Student: The binder covers an N-terminal strand and neighboring helices of a 3'-5' exonuclease domain-containing protein from Lupinus.

The target sequence is: MVLATVTNSPKVVDKWISETKPLSGQRLIVGLTTETVCQGNPALATLQLCVWNRCLIFELIHCSKIPMSLILFLYDPNNLFVGVGVADNVRKLKDKYSLYVSNTVDLATVANSEPPLKPKKGMMNMSFLRFLAKIVLNWDINEKPTNIVMSRWDNQSLSHEQIKYACADAFLSFEIARVWGKVIECYVRSKKN

The starting 63-residue minibinder is: MKPRRKLSVITDDDDSPRVVLSEDDNSVIVAFTRGGARYLLIGDPDEIDDDDIDEVEELLERL

Co-folded model of the target and the binder:
């Protein structure tokens, strides 16, 4: 069960971040995803952050300002931001909003370390995130429908389906990293050496 | 899974919770607005337990 908080309000973001705490002696793992408006000039519309069962959907395209709490949260090296293709999301956040994310792990890169995890023939049409959900969590998660992927993420009011799928992507990213646990920690340590 | 759990919390106030339960593919259990945010509780309605209900009630008291 996941609680989604959908907002364009800096004060709501402040509160969501203030309620987010790591377990004692552990770094905070954060699932990070974004949604982009693909029609016309591409625009980065939303940022999703998931910690445990709490998912923030921040409507970047509709916010009045970027709160300092978010800037500090993303830049804090004790927060580990995870996702599939996370480097692309980080680049978009920097280029479009001057938001810098200091500490990331790409779940696809971890999966391609030794031994590499590769989709079997029956899994070739599956998104890599859903593939990892199947092999790491043993969960069968429906693909995001094309009409949702190509939907207007700049709508003033996101639909329940848009919110559900955006939330699922961020939550899956968090949960895969959490369940992998020591695999992620070993990967992070090996890259620092 | 035998028991169906249906939560219905409907009020006329702007910030009041509205319970949305799905018996099909819709997994939105509670949806409401408060203080400049929309809150959606997303999950399988057939897998809600007493701890989940307590969490929802605590959330509603905190908001």
């Amino acid at each position: 069960m996941v609680l989604a908080t959908v907002t364009n309000s800096p004060k709501v973001v402040d509160k969501w971040i203030s309620e987010t705490k790591p377990l004692s002696g552990q770094r905070l793992i954060v699932g990070l995803t974004t949604e982009t408006v693909c029609q016309g000039n591409p625009a980065l519309a939303t940022l999703q952050l998931c910690v445990w069962n709490r998912c923030l959907i921040f409507e970047l395209i509709h916010c009045s300002k970027i709160p300092m709490s978010l800037i500090l949260f993303l830049y804090d090296p004790n927060n580990l931001f995870v996702g599939v293709g996370v480097a692309d999301n980080v680049r978009k956040l920097k280029d479009k909003y001057s938001l810098y994310v200091s500490n990331t792990v790409d779940l696809a890169t971890v999966a391609n370390s030794e031994p590499p995890l590769k989709p079997k023939k029956g899994m070739m049409n599956m998104s890599f995130l859903r593939f990892l959900a199947k092999i790491v969590l043993n969960w069968d998660i429906n693909e995001k429908p094309t009409n949702i992927v190509m939907s207007r993420w700049d709508n003033q009011s996101l639909s329940h389906e848009q919110i559900k799928y955006a939330c699922a992507d961020a939550f899956l990213s968090f949960e895969i990293a959490r369940v992998w646990g020591k695999v992620i920690e070993c990967y992070v340590r090996s890259k620092k050496n | 899974m035998k028991p169906r759990r249906k939560l219905s919390v409907i009020t006329d106030d702007d910030d009041s919770p509205r319970v949305v339960l799905s018996e099909d593919d819709n997994s939105v259990i509670v949806a409401f607005t408060r203080g400049g945010a929309r809150y959606l509780l997303i999950g399988d309605p057939d897998e809600i337990d007493d701890d989940d209900i307590d969490e929802v009630e605590e959330l509603l008291e905190r908001l």

How do they meet?

Tutor: The binder's third strand pairs with the target's strand through backbone hydrogen bonds, while side chains reach the surrounding surface. All structures and effects on binding here are computed, with nothing measured in an experiment.

Student: The first mutant has lysine in place of both Val9 and Leu59. What happens?

Tutor: Binder Val9, in the first helix, has no stable target contact; Leu59, in the second, rests on target Leu3. The calculation favors the pair, which becomes the incumbent, the design that further mutations build on. Lys9 makes no lasting contact, and Lys59 sits near the like-charged target Arg54. The binder shifts, giving up some contacts while its Ser22 gains hydrogen bonds to target Glu161 and Lys164. That shift may help, but neither mutation can be credited alone.

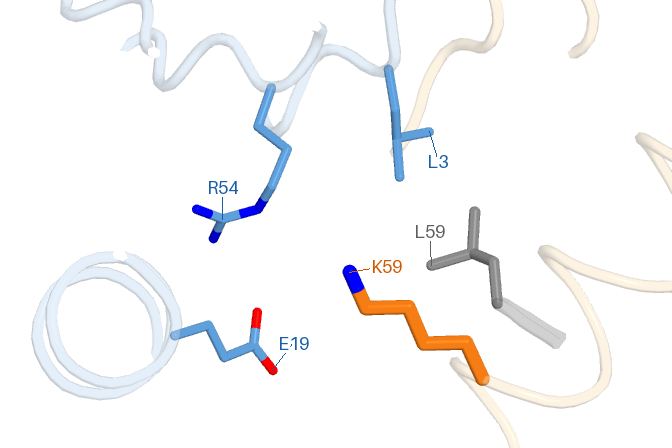
Lysine in place of Leu59, with the old side chain gray, the new one orange, and target Leu3, Glu19 and Arg54 blue. The close-ups each come from a single predicted structure, whose polar contacts are dashed; the discussion ignores those that don't recur across predictions.

Student: What about leucine in place of Val19?

Tutor: This first-strand valine has no regular partner on the target. The mutation is predicted to destabilize the complex and is dropped. Leucine finds no partner either, and binder Val56 leaves target Leu3, although binder Gly36 gains a hydrogen bond to target Thr7. Perhaps the larger side chain disturbs the binder's own packing.

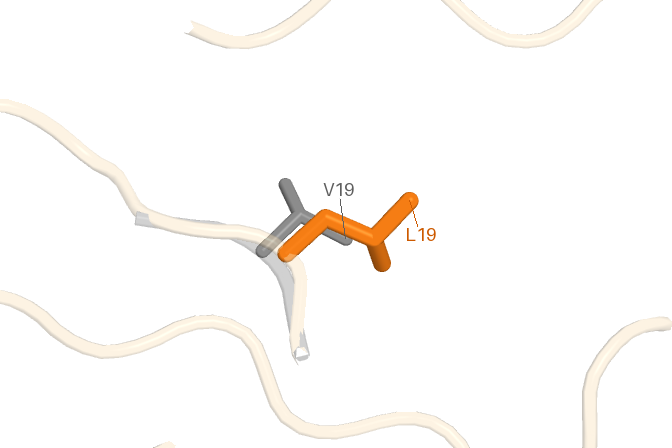
Leucine in place of Val19, with no target residue near enough to draw.

Student: And glutamate in place of Ser22, with valine in place of Ser27?

Tutor: Both lie in a loop, where Ser22 bonds to target Glu161 and Lys164, and Ser27 grazes that lysine. This mutant is disfavored by the calculation, so the incumbent stays. Glu22 only brushes target His160, Val27 adds nothing, and binder Asp24 loses its hydrogen bond to target Tyr165. The missing bonds are a likely cause.

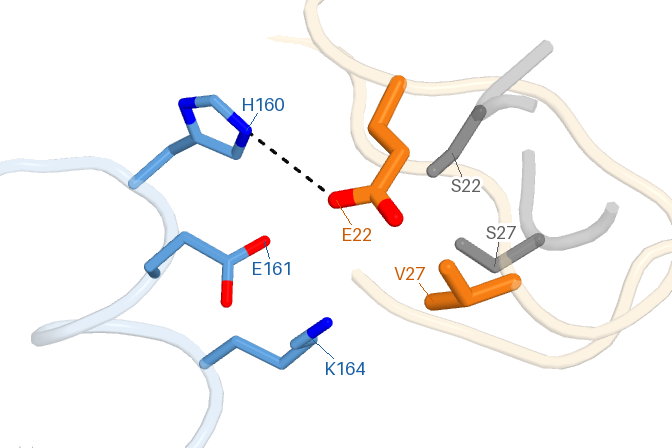
Glutamate and valine in place of Ser22 and Ser27, with the old binder overlaid on the new pose beside target His160, Glu161 and Lys164.

Student: What does glutamate in place of Ser22 do alone?

Tutor: Replacing the serine that bonds to target Glu161 and Lys164 is strongly disfavored. The glutamate holds no steady contact, the Asp24 bond goes again, and binder Ile29 leaves target His160. A longer, negative side chain may fit poorly beside the target's Glu161.

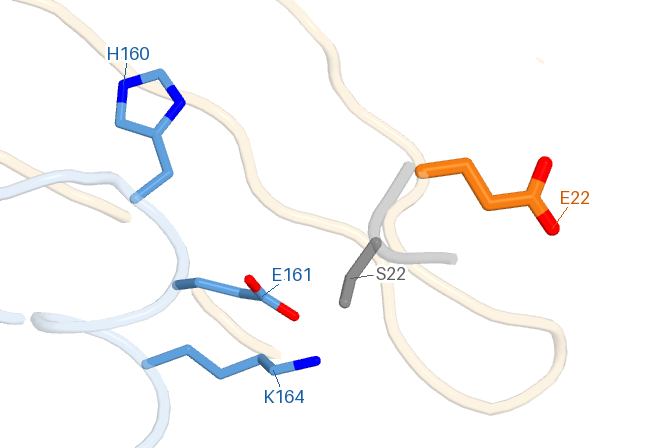
Glutamate in place of Ser22, with target His160, Glu161 and Lys164.

Student: How about isoleucine in place of Arg38?

Tutor: On the third strand, Arg38 pairs its backbone with target Val6 and hydrogen-bonds to target Ser157 and the backbone of Leu158. A large destabilization is predicted, and arginine stays. The mutant cannot be placed reliably on the target, plausibly because isoleucine has neither the reach nor the polar groups for those side-chain bonds.

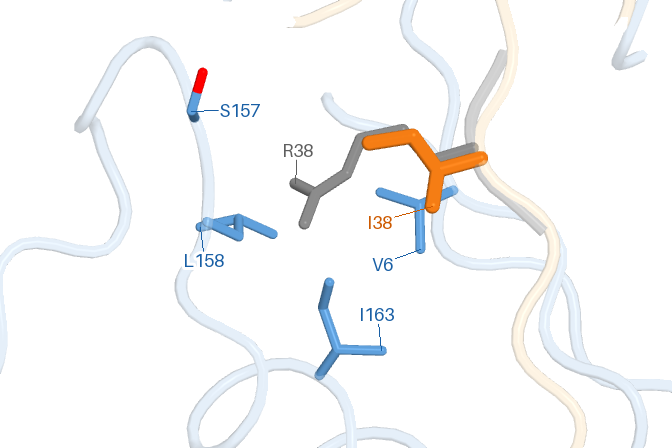
Isoleucine in place of Arg38, with target Val6, Ser157, Leu158 and Ile163.

Student: Leucine in place of Ile29?

Tutor: In the incumbent, this second-strand isoleucine lies against target His160 and Lys164. The calculation disfavors the swap. Leucine touches the same residues, so the contacts do not explain the result.

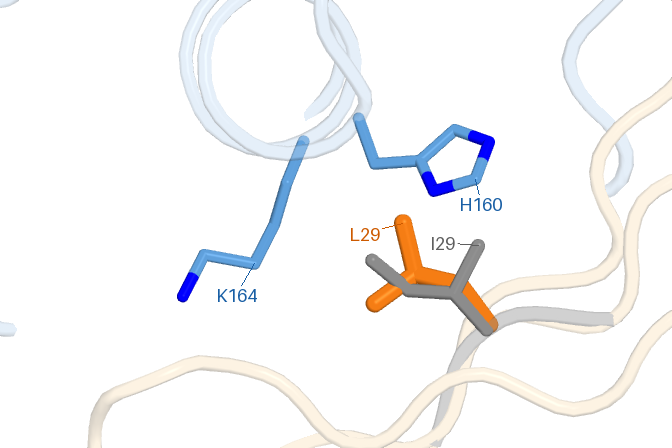
Leucine in place of Ile29, with target His160 and Lys164.

Student: What about lysine in place of Ser22?

Tutor: The incumbent's serine still bonds to target Glu161 and Lys164. Lysine is predicted to destabilize the complex. It only skims target His160 and Glu161, and binder Asp24 again loses target Tyr165. Since both charges fare worse, serine's small size or bonding geometry probably matters.

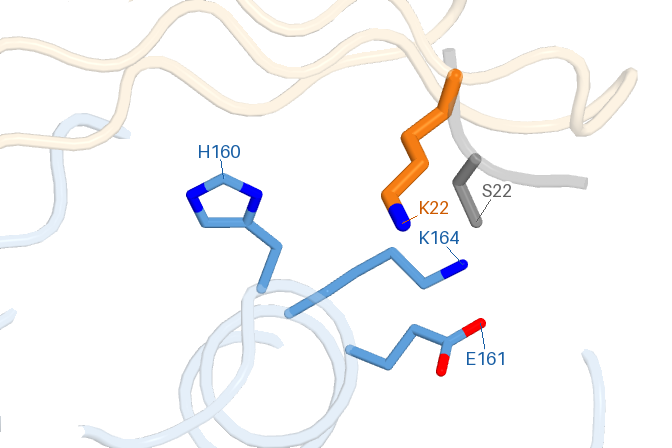
Lysine in place of Ser22, with target His160, Glu161 and Lys164.

Student: And valine in place of Leu40?

Tutor: Leu40, midway along the third strand, pairs with the backbone of target Ala4 and nestles against target His160 and Ile163. Valine is disfavored by the calculation. It keeps the backbone bond and the Ile163 contact, but seems too short to reach His160.

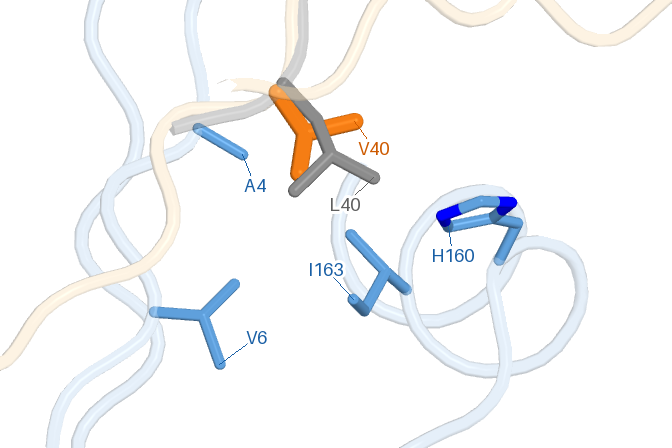
Valine in place of Leu40, with target Ala4, Val6, His160 and Ile163.

Student: What comes of tryptophan in place of Ile48?

Tutor: This loop isoleucine touches target Met1. The prediction is a less stable complex. Tryptophan keeps that contact, and some others appear, but binder Ser22 loses both hydrogen bonds and binder Ile29 leaves target Lys164. The bulky ring may nudge the binder out of position.

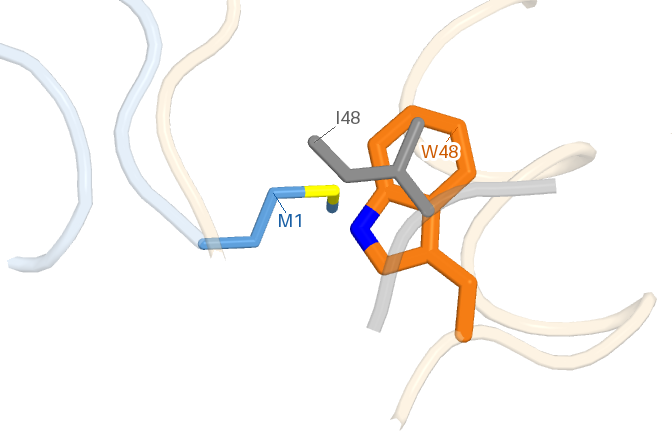
Tryptophan in place of Ile48, with target Met1.

Student: Valine in place of Ala37?

Tutor: Ala37 begins the third strand and sits against target Val12. The calculation strongly disfavors valine and gives no trustworthy binding arrangement. There is probably too little room for a branched side chain.

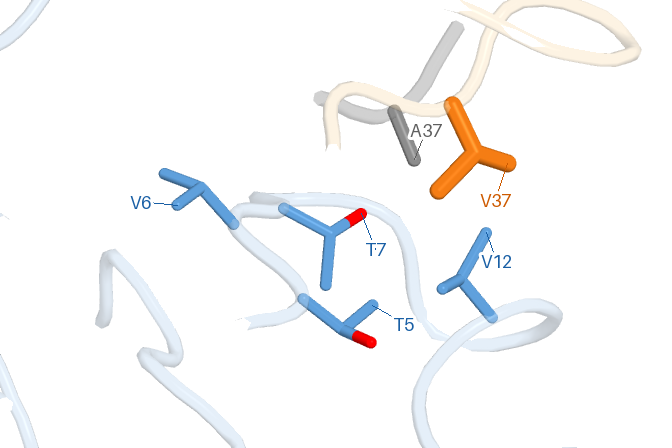
Valine in place of Ala37, with target Thr5, Val6, Thr7 and Val12.

Student: How does arginine in place of Ser8 fare?

Tutor: Ser8, in the first helix, has no persistent target contact. Predicted stability is essentially unchanged, and the incumbent remains. Arginine does not engage the target either, which may be why it matters so little.

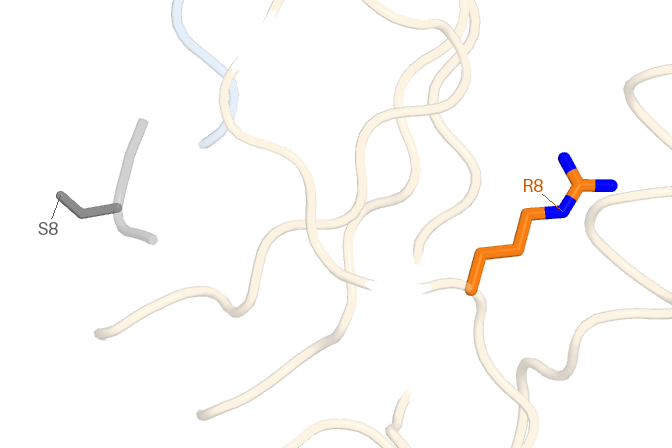
Arginine in place of Ser8, with the old binder overlaid on the new pose and no target residue near enough to draw.

Student: And asparagine in place of Ile42?

Tutor: This third-strand isoleucine pairs with the backbone of target Val2 and presses against target Lys164 and Cys167. The mutation is predicted to destabilize the complex greatly. No dependable pose emerges; a polar amide is presumably a poor match for cysteine and the hydrocarbon part of lysine.

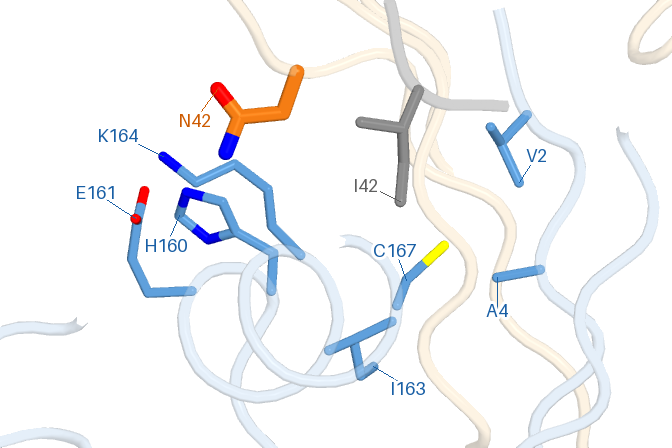
Asparagine in place of Ile42, overlaid on the earlier pose with target Val2, Ala4, His160, Glu161, Ile163, Lys164 and Cys167.

Student: What about glutamate in place of Ser22, with asparagine in place of Thr33?

Tutor: Ser22 has its bonds to target Glu161 and Lys164, while second-strand Thr33 has no regular contact. The pair is disfavored. Asn33 finds no partner; Glu22 now touches and hydrogen-bonds to target His160. That apparently fails to repay the loss of serine's bonds and of binder Asp24's bond to target Tyr165.

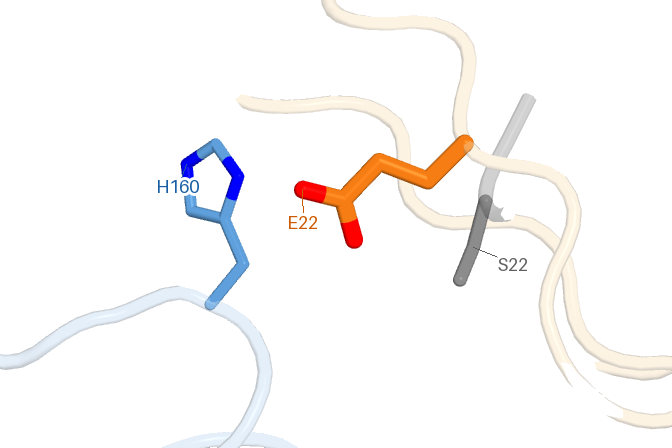
Glutamate in place of Ser22, with the old binder overlaid on the new pose beside target His160.

Student: Arginine in place of Ser8, with leucine in place of Lys9?

Tutor: Neither first-helix residue holds on to the target. The calculation disfavors this mutant. The new residues make no steady contacts to explain it, but since Arg8 alone is neutral, suspicion falls on Leu9 or the combination.

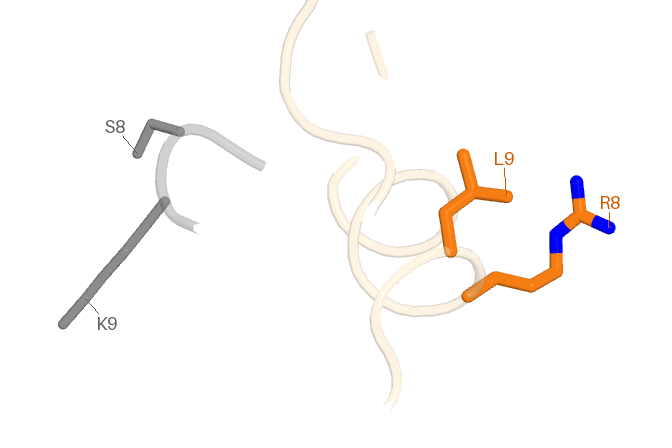
Arginine and leucine in place of Ser8 and Lys9, with the old binder overlaid on the new pose and no target residue near enough to draw.

Student: What about glutamine in place of Asp25, with phenylalanine in place of Leu41?

Tutor: Loop residue Asp25 forms a salt bridge with target Lys164, and third-strand Leu41 lies on target Met1 and Leu3. Together the mutations are predicted to stabilize the complex, and both join the incumbent. Gln25 has no stable contact, while Phe41 covers the same residues as leucine, perhaps more fully. Binder Ser22 loses its hydrogen bonds, but binder Asp24 and Gly36 gain bonds to target Asn142 and Thr7, respectively. The ring, the rearranged loop or both could be responsible.

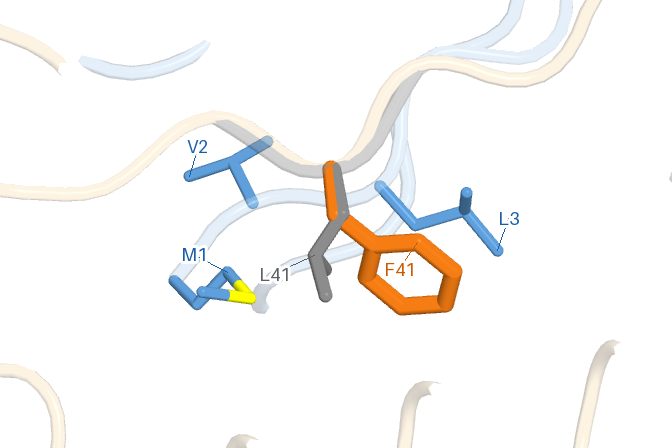
Phenylalanine in place of Leu41, with target Met1, Val2 and Leu3.

Student: And isoleucine in place of Val56?

Tutor: From the second helix, Val56 only just reaches target Met1. Isoleucine is favored by the calculation and is carried forward. It settles against Met1, its extra carbon probably closing a small hydrophobic gap.

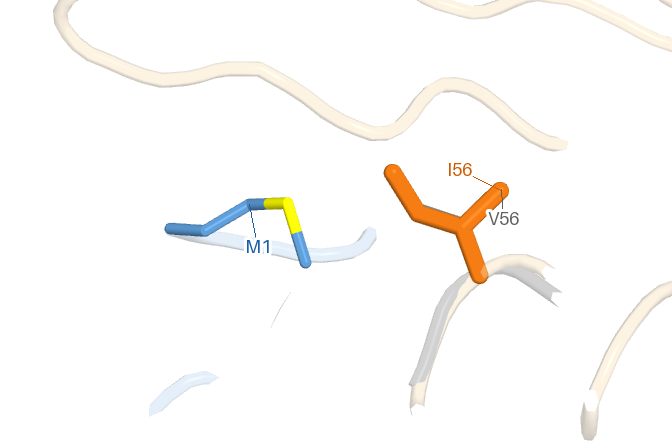
Isoleucine in place of Val56, with target Met1.

Student: Histidine in place of Tyr39?

Tutor: This third-strand tyrosine lies across target Leu3 and Thr5. The calculation shows no clear preference, so tyrosine stays. Histidine loses Leu3 but keeps Thr5 and hydrogen-bonds to it, apparently an even trade.

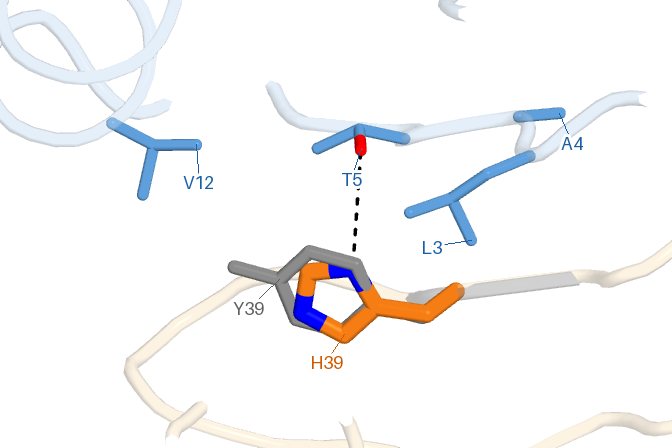
Histidine in place of Tyr39, with target Leu3, Ala4, Thr5 and Val12.

Student: What about leucine in place of Val19 together with histidine in place of Tyr39?

Tutor: Val19 still lacks a target partner, and Tyr39 rests on target Leu3 and Thr5. This combination is predicted to destabilize the complex and is set aside. His39 makes the same trade as before, and Leu19 makes no steady contact. The single mutants suggest that leucine carries the cost, though its contacts do not show why.

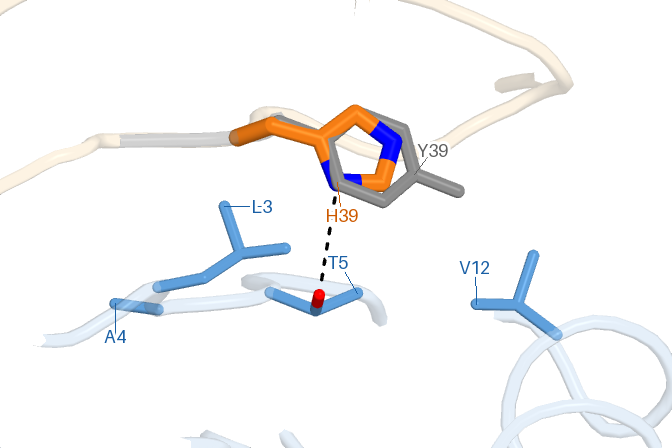
Histidine in place of Tyr39 in the double mutant, with target Leu3, Ala4, Thr5 and Val12.

Student: Which design comes out best overall?

Tutor: It is the incumbent carrying Lys9, Gln25, Phe41, Ile56 and Lys59, which the calculation strongly favors over the start, with a confidently predicted interface.

Its sequence is: MKPRRKLSKITDDDDSPRVVLSEDQNSVIVAFTRGGARYLFIGDPDEIDDDDIDEIEEKLERL

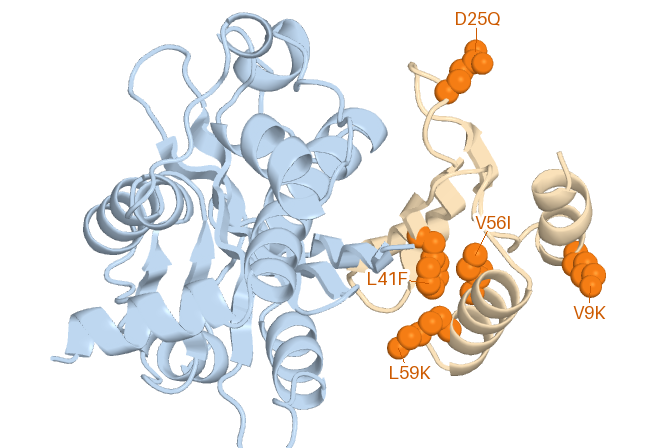
The whole final complex, with the target pale blue, the binder pale orange and side chains that differ from the start as orange spheres.

Student: So what does this target want from a binder?

Tutor: The predictions favor a strand whose positions 38, 40 and 42 pair with the backbones of target Val6, Ala4 and Val2. Along it, they prefer a small alanine at 37, arginine at 38 reaching target Ser157 and Leu158, leucine at 40 spanning target His160 and Ile163, and hydrophobic isoleucine at 42. Position 39 accepts tyrosine or histidine.

They also favor hydrophobic cover over target Met1 and Leu3, supplied by binder Ile56 and Phe41, although only Ile56 shows its benefit in isolation. Elsewhere on the binder, they prefer serine at 22, isoleucine at 29 and valine at 19. The changes to avoid, by these predictions, are long charged residues at 22, extra bulk at 37 or 48, a shorter side chain at 40, loss of arginine's polar reach at 38, and a polar residue at 42.